# Fitting a minibinder to ribosomal protein S9

A surface that mixes exposed hydrophobic groups with arginines and backbone polar groups poses a chemical problem: a binder must cover the greasy parts while replacing the hydrogen bonds that the polar parts make with water. Here that surface belongs to 30S ribosomal protein S9 from the Parcubacteria group, and the binder has 66 residues. All structures and binding effects are computational predictions, not experimental measurements.

Target sequence: MPRAKAKTPKKKKVEEKKEPLAPARYIEAVGRRKTAVARVRLYPGSAGVSVNERTIETYFPWLTLQETALAPLKRAAQDAKYKITAKISGGGIRAQAEALRLGISRALVKERAELRPVLKKLDFLK

Starting binder: SKEERIKALAKEYANKGKDLSERLAERLKKAGDGEVPVDPEYIEINEEMDKQNREYMRKLDKIEAE

The two are predicted to dock like this:
Amino acid sequence: MPRAKAKTPKKKKVEEKKEPLAPARYIEAVGRRKTAVARVRLYPGSAGVSVNERTIETYFPWLTLQETALAPLKRAAQDAKYKITAKISGGGIRAQAEALRLGISRALVKERAELRPVLKKLDFLK
Amino acid sequence: SKEERIKALAKEYANKGKDLSERLAERLKKAGDGEVPVDPEYIEINEEMDKQNREYMRKLDKIEAE
Repeated sequence: MPRAKAKTPKKKKVEEKKEPLAPARYIEAVGRRKTAVARVRLYPGSAGVSVNERTIETYFPWLTLQETALAPLKRAAQDAKYKITAKISGGGIRAQAEALRLGISRALVKERAELRPVLKKLDFLK
Repeated sequence: SKEERIKALAKEYANKGKDLSERLAERLKKAGDGEVPVDPEYIEINEEMDKQNREYMRKLDKIEAE
């Protein structure tokens, strides 16, 4: 006289989407110039620079502005790789490049405090 | 392609802005460590640079939205 088996509780851990994109570690800083504001995220160990979800060459087509923004990396931190993402708003385009420079400089100092004297001498912290 | 059009647009405006960039750099060099004098030429350079940037951004946004 066979009987149907009793229900066996089966706990099922369902994690169908268990791999959300893990956020990369970053250092965040803000730079300001006049009414321009640049919120910078610095990612050690990666490469590339984006501004407002565009490449820096697309956002700043003038080479002098690109050089202004990236000077802290080129003058004080060439010994390591850093990825930069930034969100910039306000001010004129030159002020935005200067705000970005300050934001990058401040993020670099948060990551590497020994860079403060170098960046201060270069006038990139003001 | 869209990417090629964006690169061409950026190059076009880089070329348009070279004179303004050089004039601004010369004024910064003359000021040395001091503040750049706010005179009519400095104001004109910055206003034209911002005007060109607004035109550039408008065209860039249009291409990206296509």

The binder's first helix meets target Trp62, Thr64 and Arg94. Its second runs past target Ile93 and Trp62 toward Thr58 and Arg54. Each round makes substitutions in the binder, working from the best design so far.

## Around target Arg54 and Thr58

The first round tries Leu60Phe in helix 2. Its predicted binding falls far behind that of the starting design. Both side chains rest against target Arg54 and Thr58, but binder Met57 loses contact with target Tyr59, suggesting that the larger ring disturbs neighbouring packing.

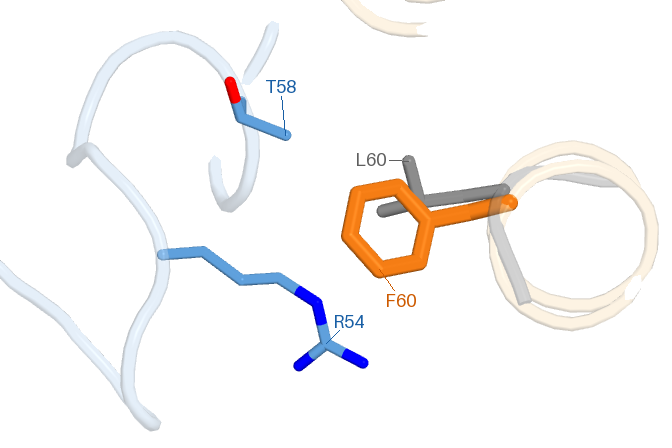
Leu60Phe beside target Arg54 and Thr58, with the old side chain gray, the new one orange and target residues blue. The close-ups each come from a single predicted structure, whose polar contacts are dashed; the description keeps to bonds found in a majority of the models.

Next come Leu28Phe and Leu60Val, and computed affinity drops sharply. Phe28 in helix 1 settles against target Arg94, whereas the shorter Val60 loses target Thr58 and only grazes Arg54. Lost packing is a plausible cause, although this round cannot separate the substitutions.

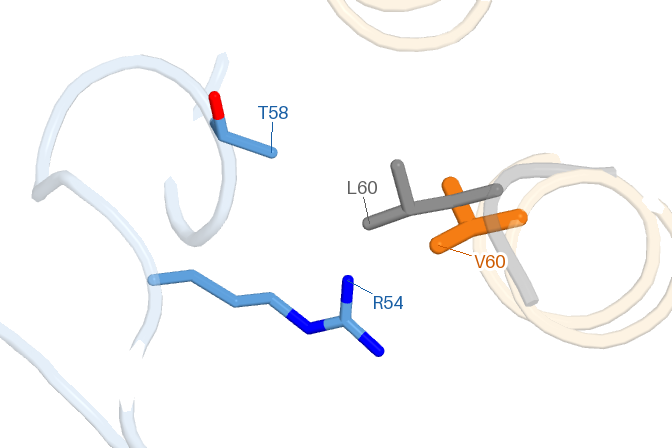
Leu60Val with target Arg54 and Thr58.

With Ala10Val and Tyr42Phe, the binder's hold is predicted to tighten. In helix 1, Val10 fits against target Thr58 and Pro61, where alanine hardly reached the surface. In helix 2, Phe42 lies against target Arg94, whereas tyrosine had no stable partner. Either gain could explain the improvement, and both substitutions are carried forward.

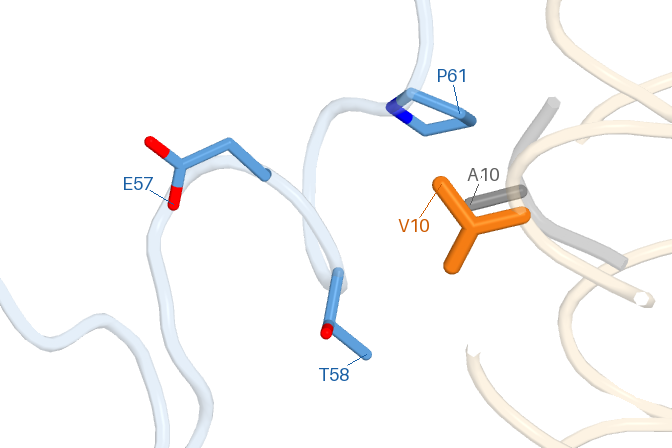
Ala10Val with target Glu57, Thr58 and Pro61.

## The stretch from target Tyr59 to Trp62

Modelled binding by the Met57Trp variant trails the best design so far by a wide margin. This helix 2 position keeps target Tyr59 and now also reaches Arg54, but binder Leu60 and Asp61 both lose that arginine. The bulky indole seems to gain its contact at its neighbours' expense.

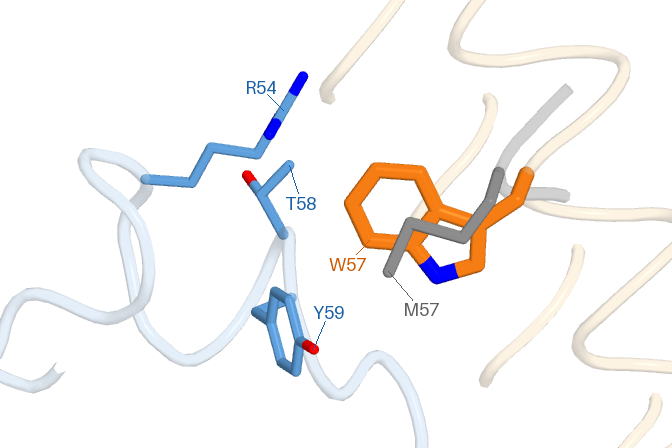
Met57Trp with target Arg54, Thr58 and Tyr59.

For Gly17Met in helix 1, predicted affinity is greatly diminished. Methionine presses on target Trp62, which glycine only brushed, but binder Ser21 and Leu24 lose contacts with target Thr64, and binder Phe42 leaves target Arg94. Having no side chain here may let the helix sit close.

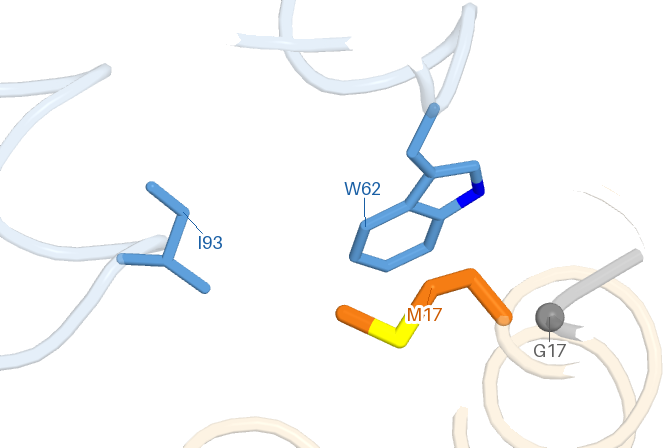
Gly17Met with target Trp62 and Ile93.

Given Phe42Tyr and Tyr56Phe, both in helix 2, the hold is expected to loosen greatly. The restored Tyr42 trades packing against target Arg94 for a hydrogen bond. Phe56 still covers target Thr58 and Pro61 but lacks the hydroxyl that bonded to the Thr58 backbone. Either change could be costly.

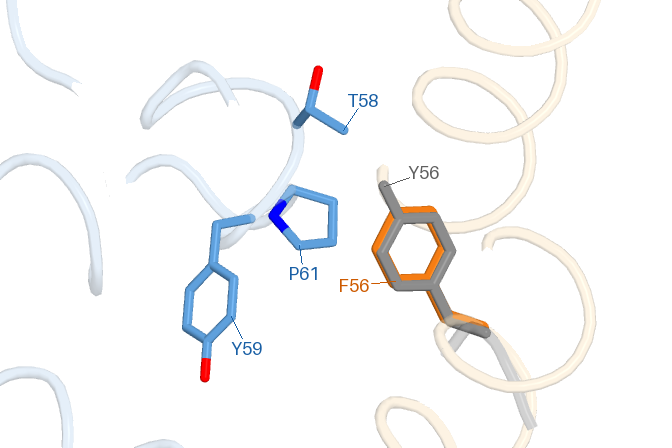
Tyr56Phe with target Thr58, Tyr59 and Pro61.

The Asn53Gln and Glu64Met variant lags far behind the best design so far in predicted binding. Gln53 keeps its packing and adds a hydrogen bond to the backbone of target Tyr59. Farther along helix 2, Met64 replaces a salt bridge to target Arg54 with simple packing, and binder Met49 also loses target Ile93. The new bond apparently cannot offset the other changes.

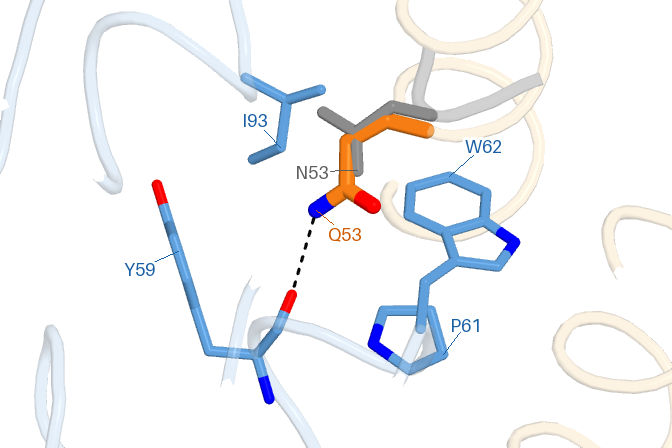
Asn53Gln with target Tyr59, Pro61, Trp62 and Ile93.

## The charged edge and the face of helix 1

With Asp61Ala, computed affinity stays about the same. Alanine gives up a salt bridge to target Arg54, perhaps tolerably because binder Glu64, also near the end of helix 2, pairs with the same arginine. The design keeps Asp61.

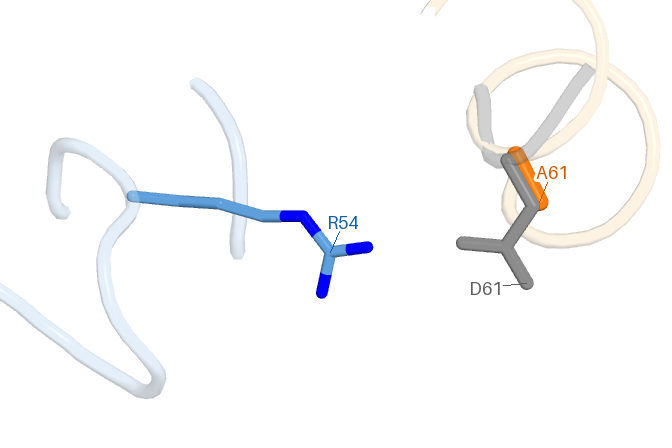
Asp61Ala with target Arg54.

Once Gly17Leu is present, the modelled hold loosens. Leucine contacts target Trp62, but hydrogen bonds from binder Tyr13 to target Trp62 and from binder Ser21 to target Thr64 disappear. As with methionine, added bulk appears to unseat helix 1.

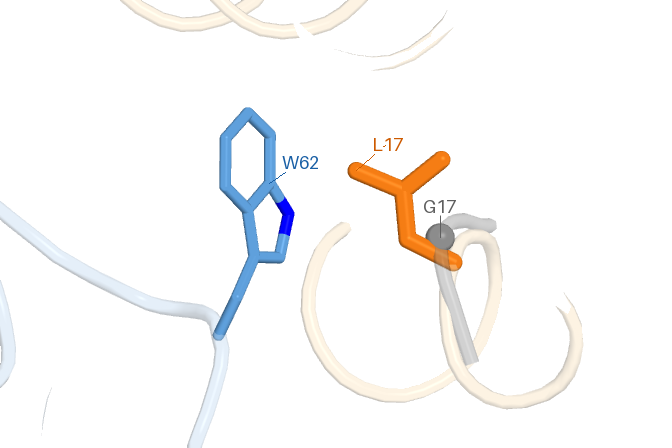
Gly17Leu with target Trp62.

Binding with Ala25Arg and Glu64Arg is predicted to trail the best design so far. Arg25 reaches from helix 1 to form a salt bridge with target Glu67, where alanine merely skimmed target Thr64. Arg64, however, puts a positive charge beside target Arg54, and turning that attraction into repulsion probably outweighs the new pair.

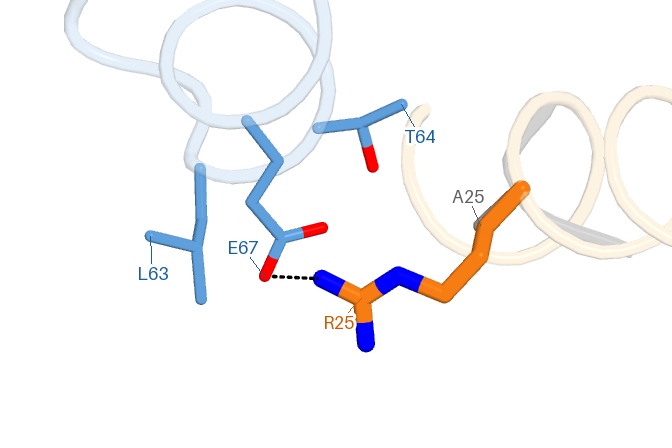
Ala25Arg with target Leu63, Thr64 and Glu67.

For Val10Ile with Gln52Asn, computed affinity declines. Ile10 covers target Thr58 and Pro61 as valine did, and position 52 in helix 2 remains at the fringe of target Trp62. Elsewhere, binder Ser21 loses a hydrogen bond to target Thr64 and binder Met49 leaves target Ile93. The local contacts do not explain why.

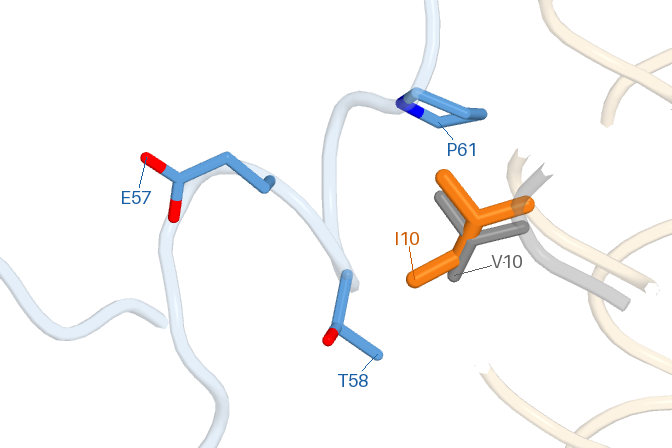
Val10Ile with target Glu57, Thr58 and Pro61.

## Around target Ile93 and Arg94

With Asp50Thr in helix 2, the predicted hold becomes much weaker. Aspartate hydrogen-bonds to the backbone of target Ile93, while threonine scarcely reaches it or Gly92. Ile93 begins a target helix, where exposed backbone NH groups often welcome a carboxylate, so a capping interaction is probably lost.

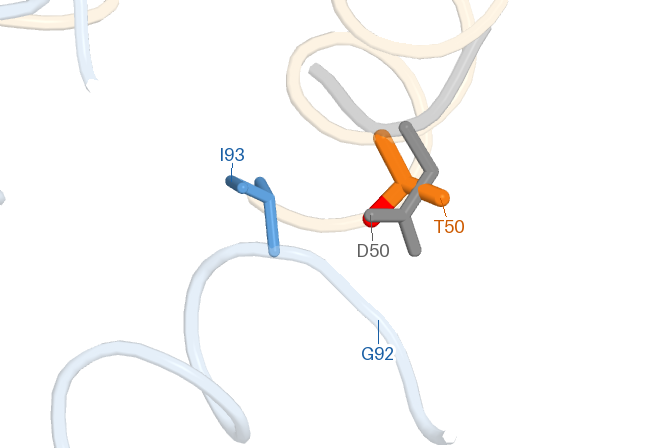
Asp50Thr with target Gly92 and Ile93.

The Leu24Pro and Tyr56Ala variant falls far short of the best design so far in computed binding. Its placement on the target is too uncertain to assign contacts. Proline probably distorts helix 1 where leucine met target Thr64 and Arg94, and alanine removes the ring and hydroxyl that engaged target Thr58.

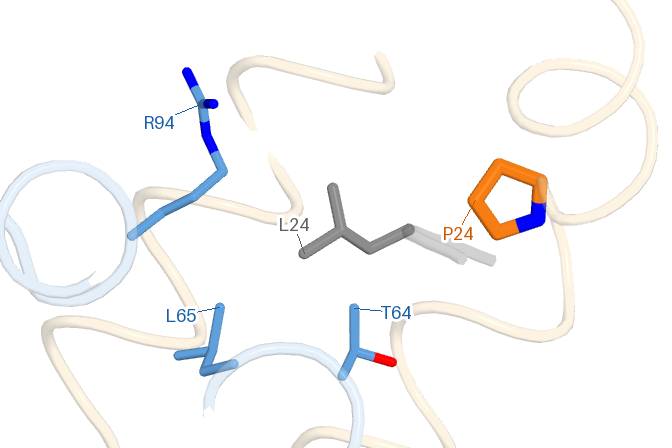
Leu24Pro, laid onto the earlier design's pose, with target Thr64, Leu65 and Arg94.

After Asn46Glu, predicted affinity is essentially retained. This helix 2 position exchanges a hydrogen bond to target Arg94 for packing against it and salt bridges to both Arg94 and target Lys34. The cost of stripping water from the charges may cancel the benefit, and Asn46 stays.

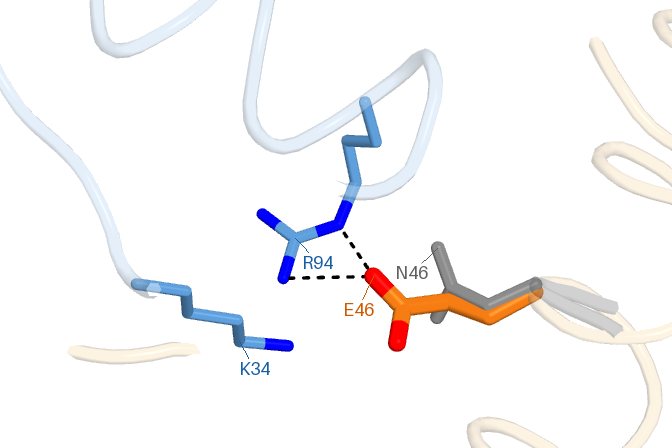
Asn46Glu with target Lys34 and Arg94.

## The flanks of target Trp62 and Thr64

With Gln52Leu in place, the hold is expected to tighten. Glutamine made only glancing contact with target Trp62, whereas leucine nestles against it, plausibly shielding more of the indole from water. Binder Ala25 and Asn46 also gain packing on target Thr64 and Arg94 respectively, although binder Met49 leaves target Ile93. Leu52 is carried forward.

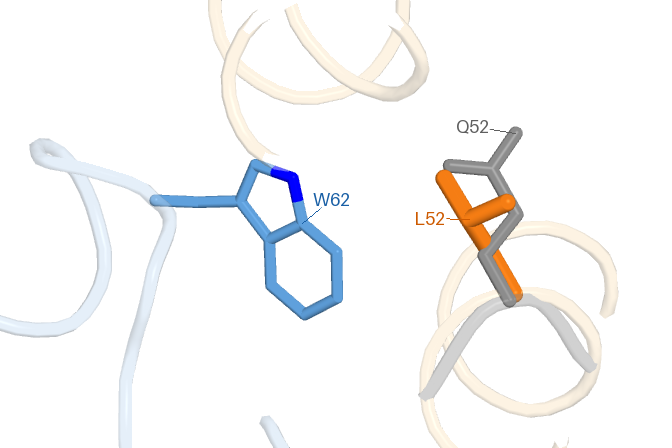
Gln52Leu with target Trp62.

Modelled binding with Tyr13Phe and Glu22Arg, both in helix 1, resembles that of the best design so far. Position 13 bonds to target Trp62 through its backbone, which needs no hydroxyl, and neither side chain at position 22 finds a lasting partner. Neither substitution is kept.

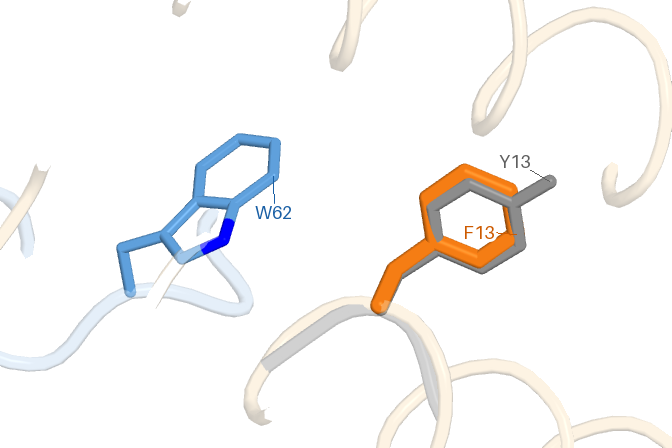
Tyr13Phe with target Trp62.

For Leu28Phe alone, predicted affinity diminishes. Like leucine, the ring only skirts the target, yet binder Ser21 loses its hydrogen bonds to target Thr64 and binder Leu24 leaves target Arg94. The extra bulk may shift helix 1.

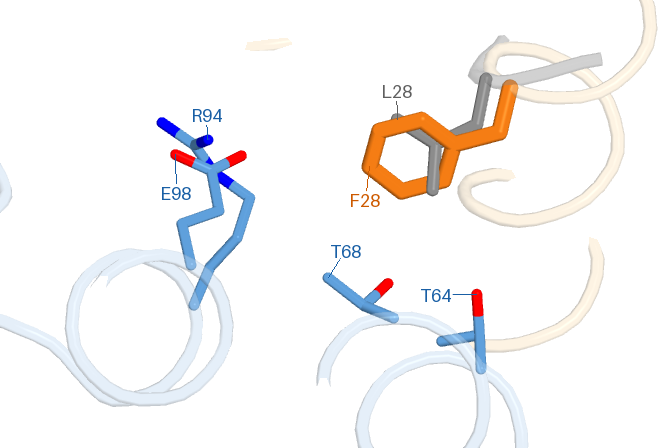
Leu28Phe with target Thr64, Thr68, Arg94 and Glu98.

## The whole interface

The best design overall carries Ala10Val, Tyr42Phe and Gln52Leu. It is predicted to bind far better than the starting design, and its interface is modelled with confidence.

Final binder: SKEERIKALVKEYANKGKDLSERLAERLKKAGDGEVPVDPEFIEINEEMDKLNREYMRKLDKIEAE

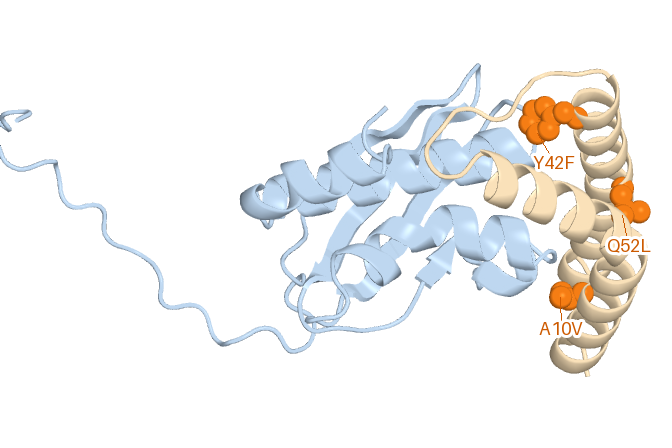
The final complex, with the target pale blue, the binder pale orange and side chains that differ from the start as orange spheres.

The predictions favor hydrophobic side chains sized to their places on the binder: Leu52 against target Trp62, Met57 against target Tyr59, and Leu60 against target Arg54 and Thr58. They also favor Val10 by target Pro61 together with Phe42 by target Arg94, though their separate contributions are unknown.

Among polar groups, they favor binder Asp50 at the backbone of target Ile93. Less direct evidence supports keeping binder Ser21 bonded to target Thr64, Tyr56 bonded to the backbone of target Thr58, and an acidic residue at binder position 64 facing target Arg54.

The changes to avoid are bulky replacements for binder Gly17, large rings at binder positions 28, 57 and 60, and probably proline within helix 1 or positive charge beside target Arg54. In these models, a new contact seldom pays when it displaces the hydrogen bonds and packing already in place.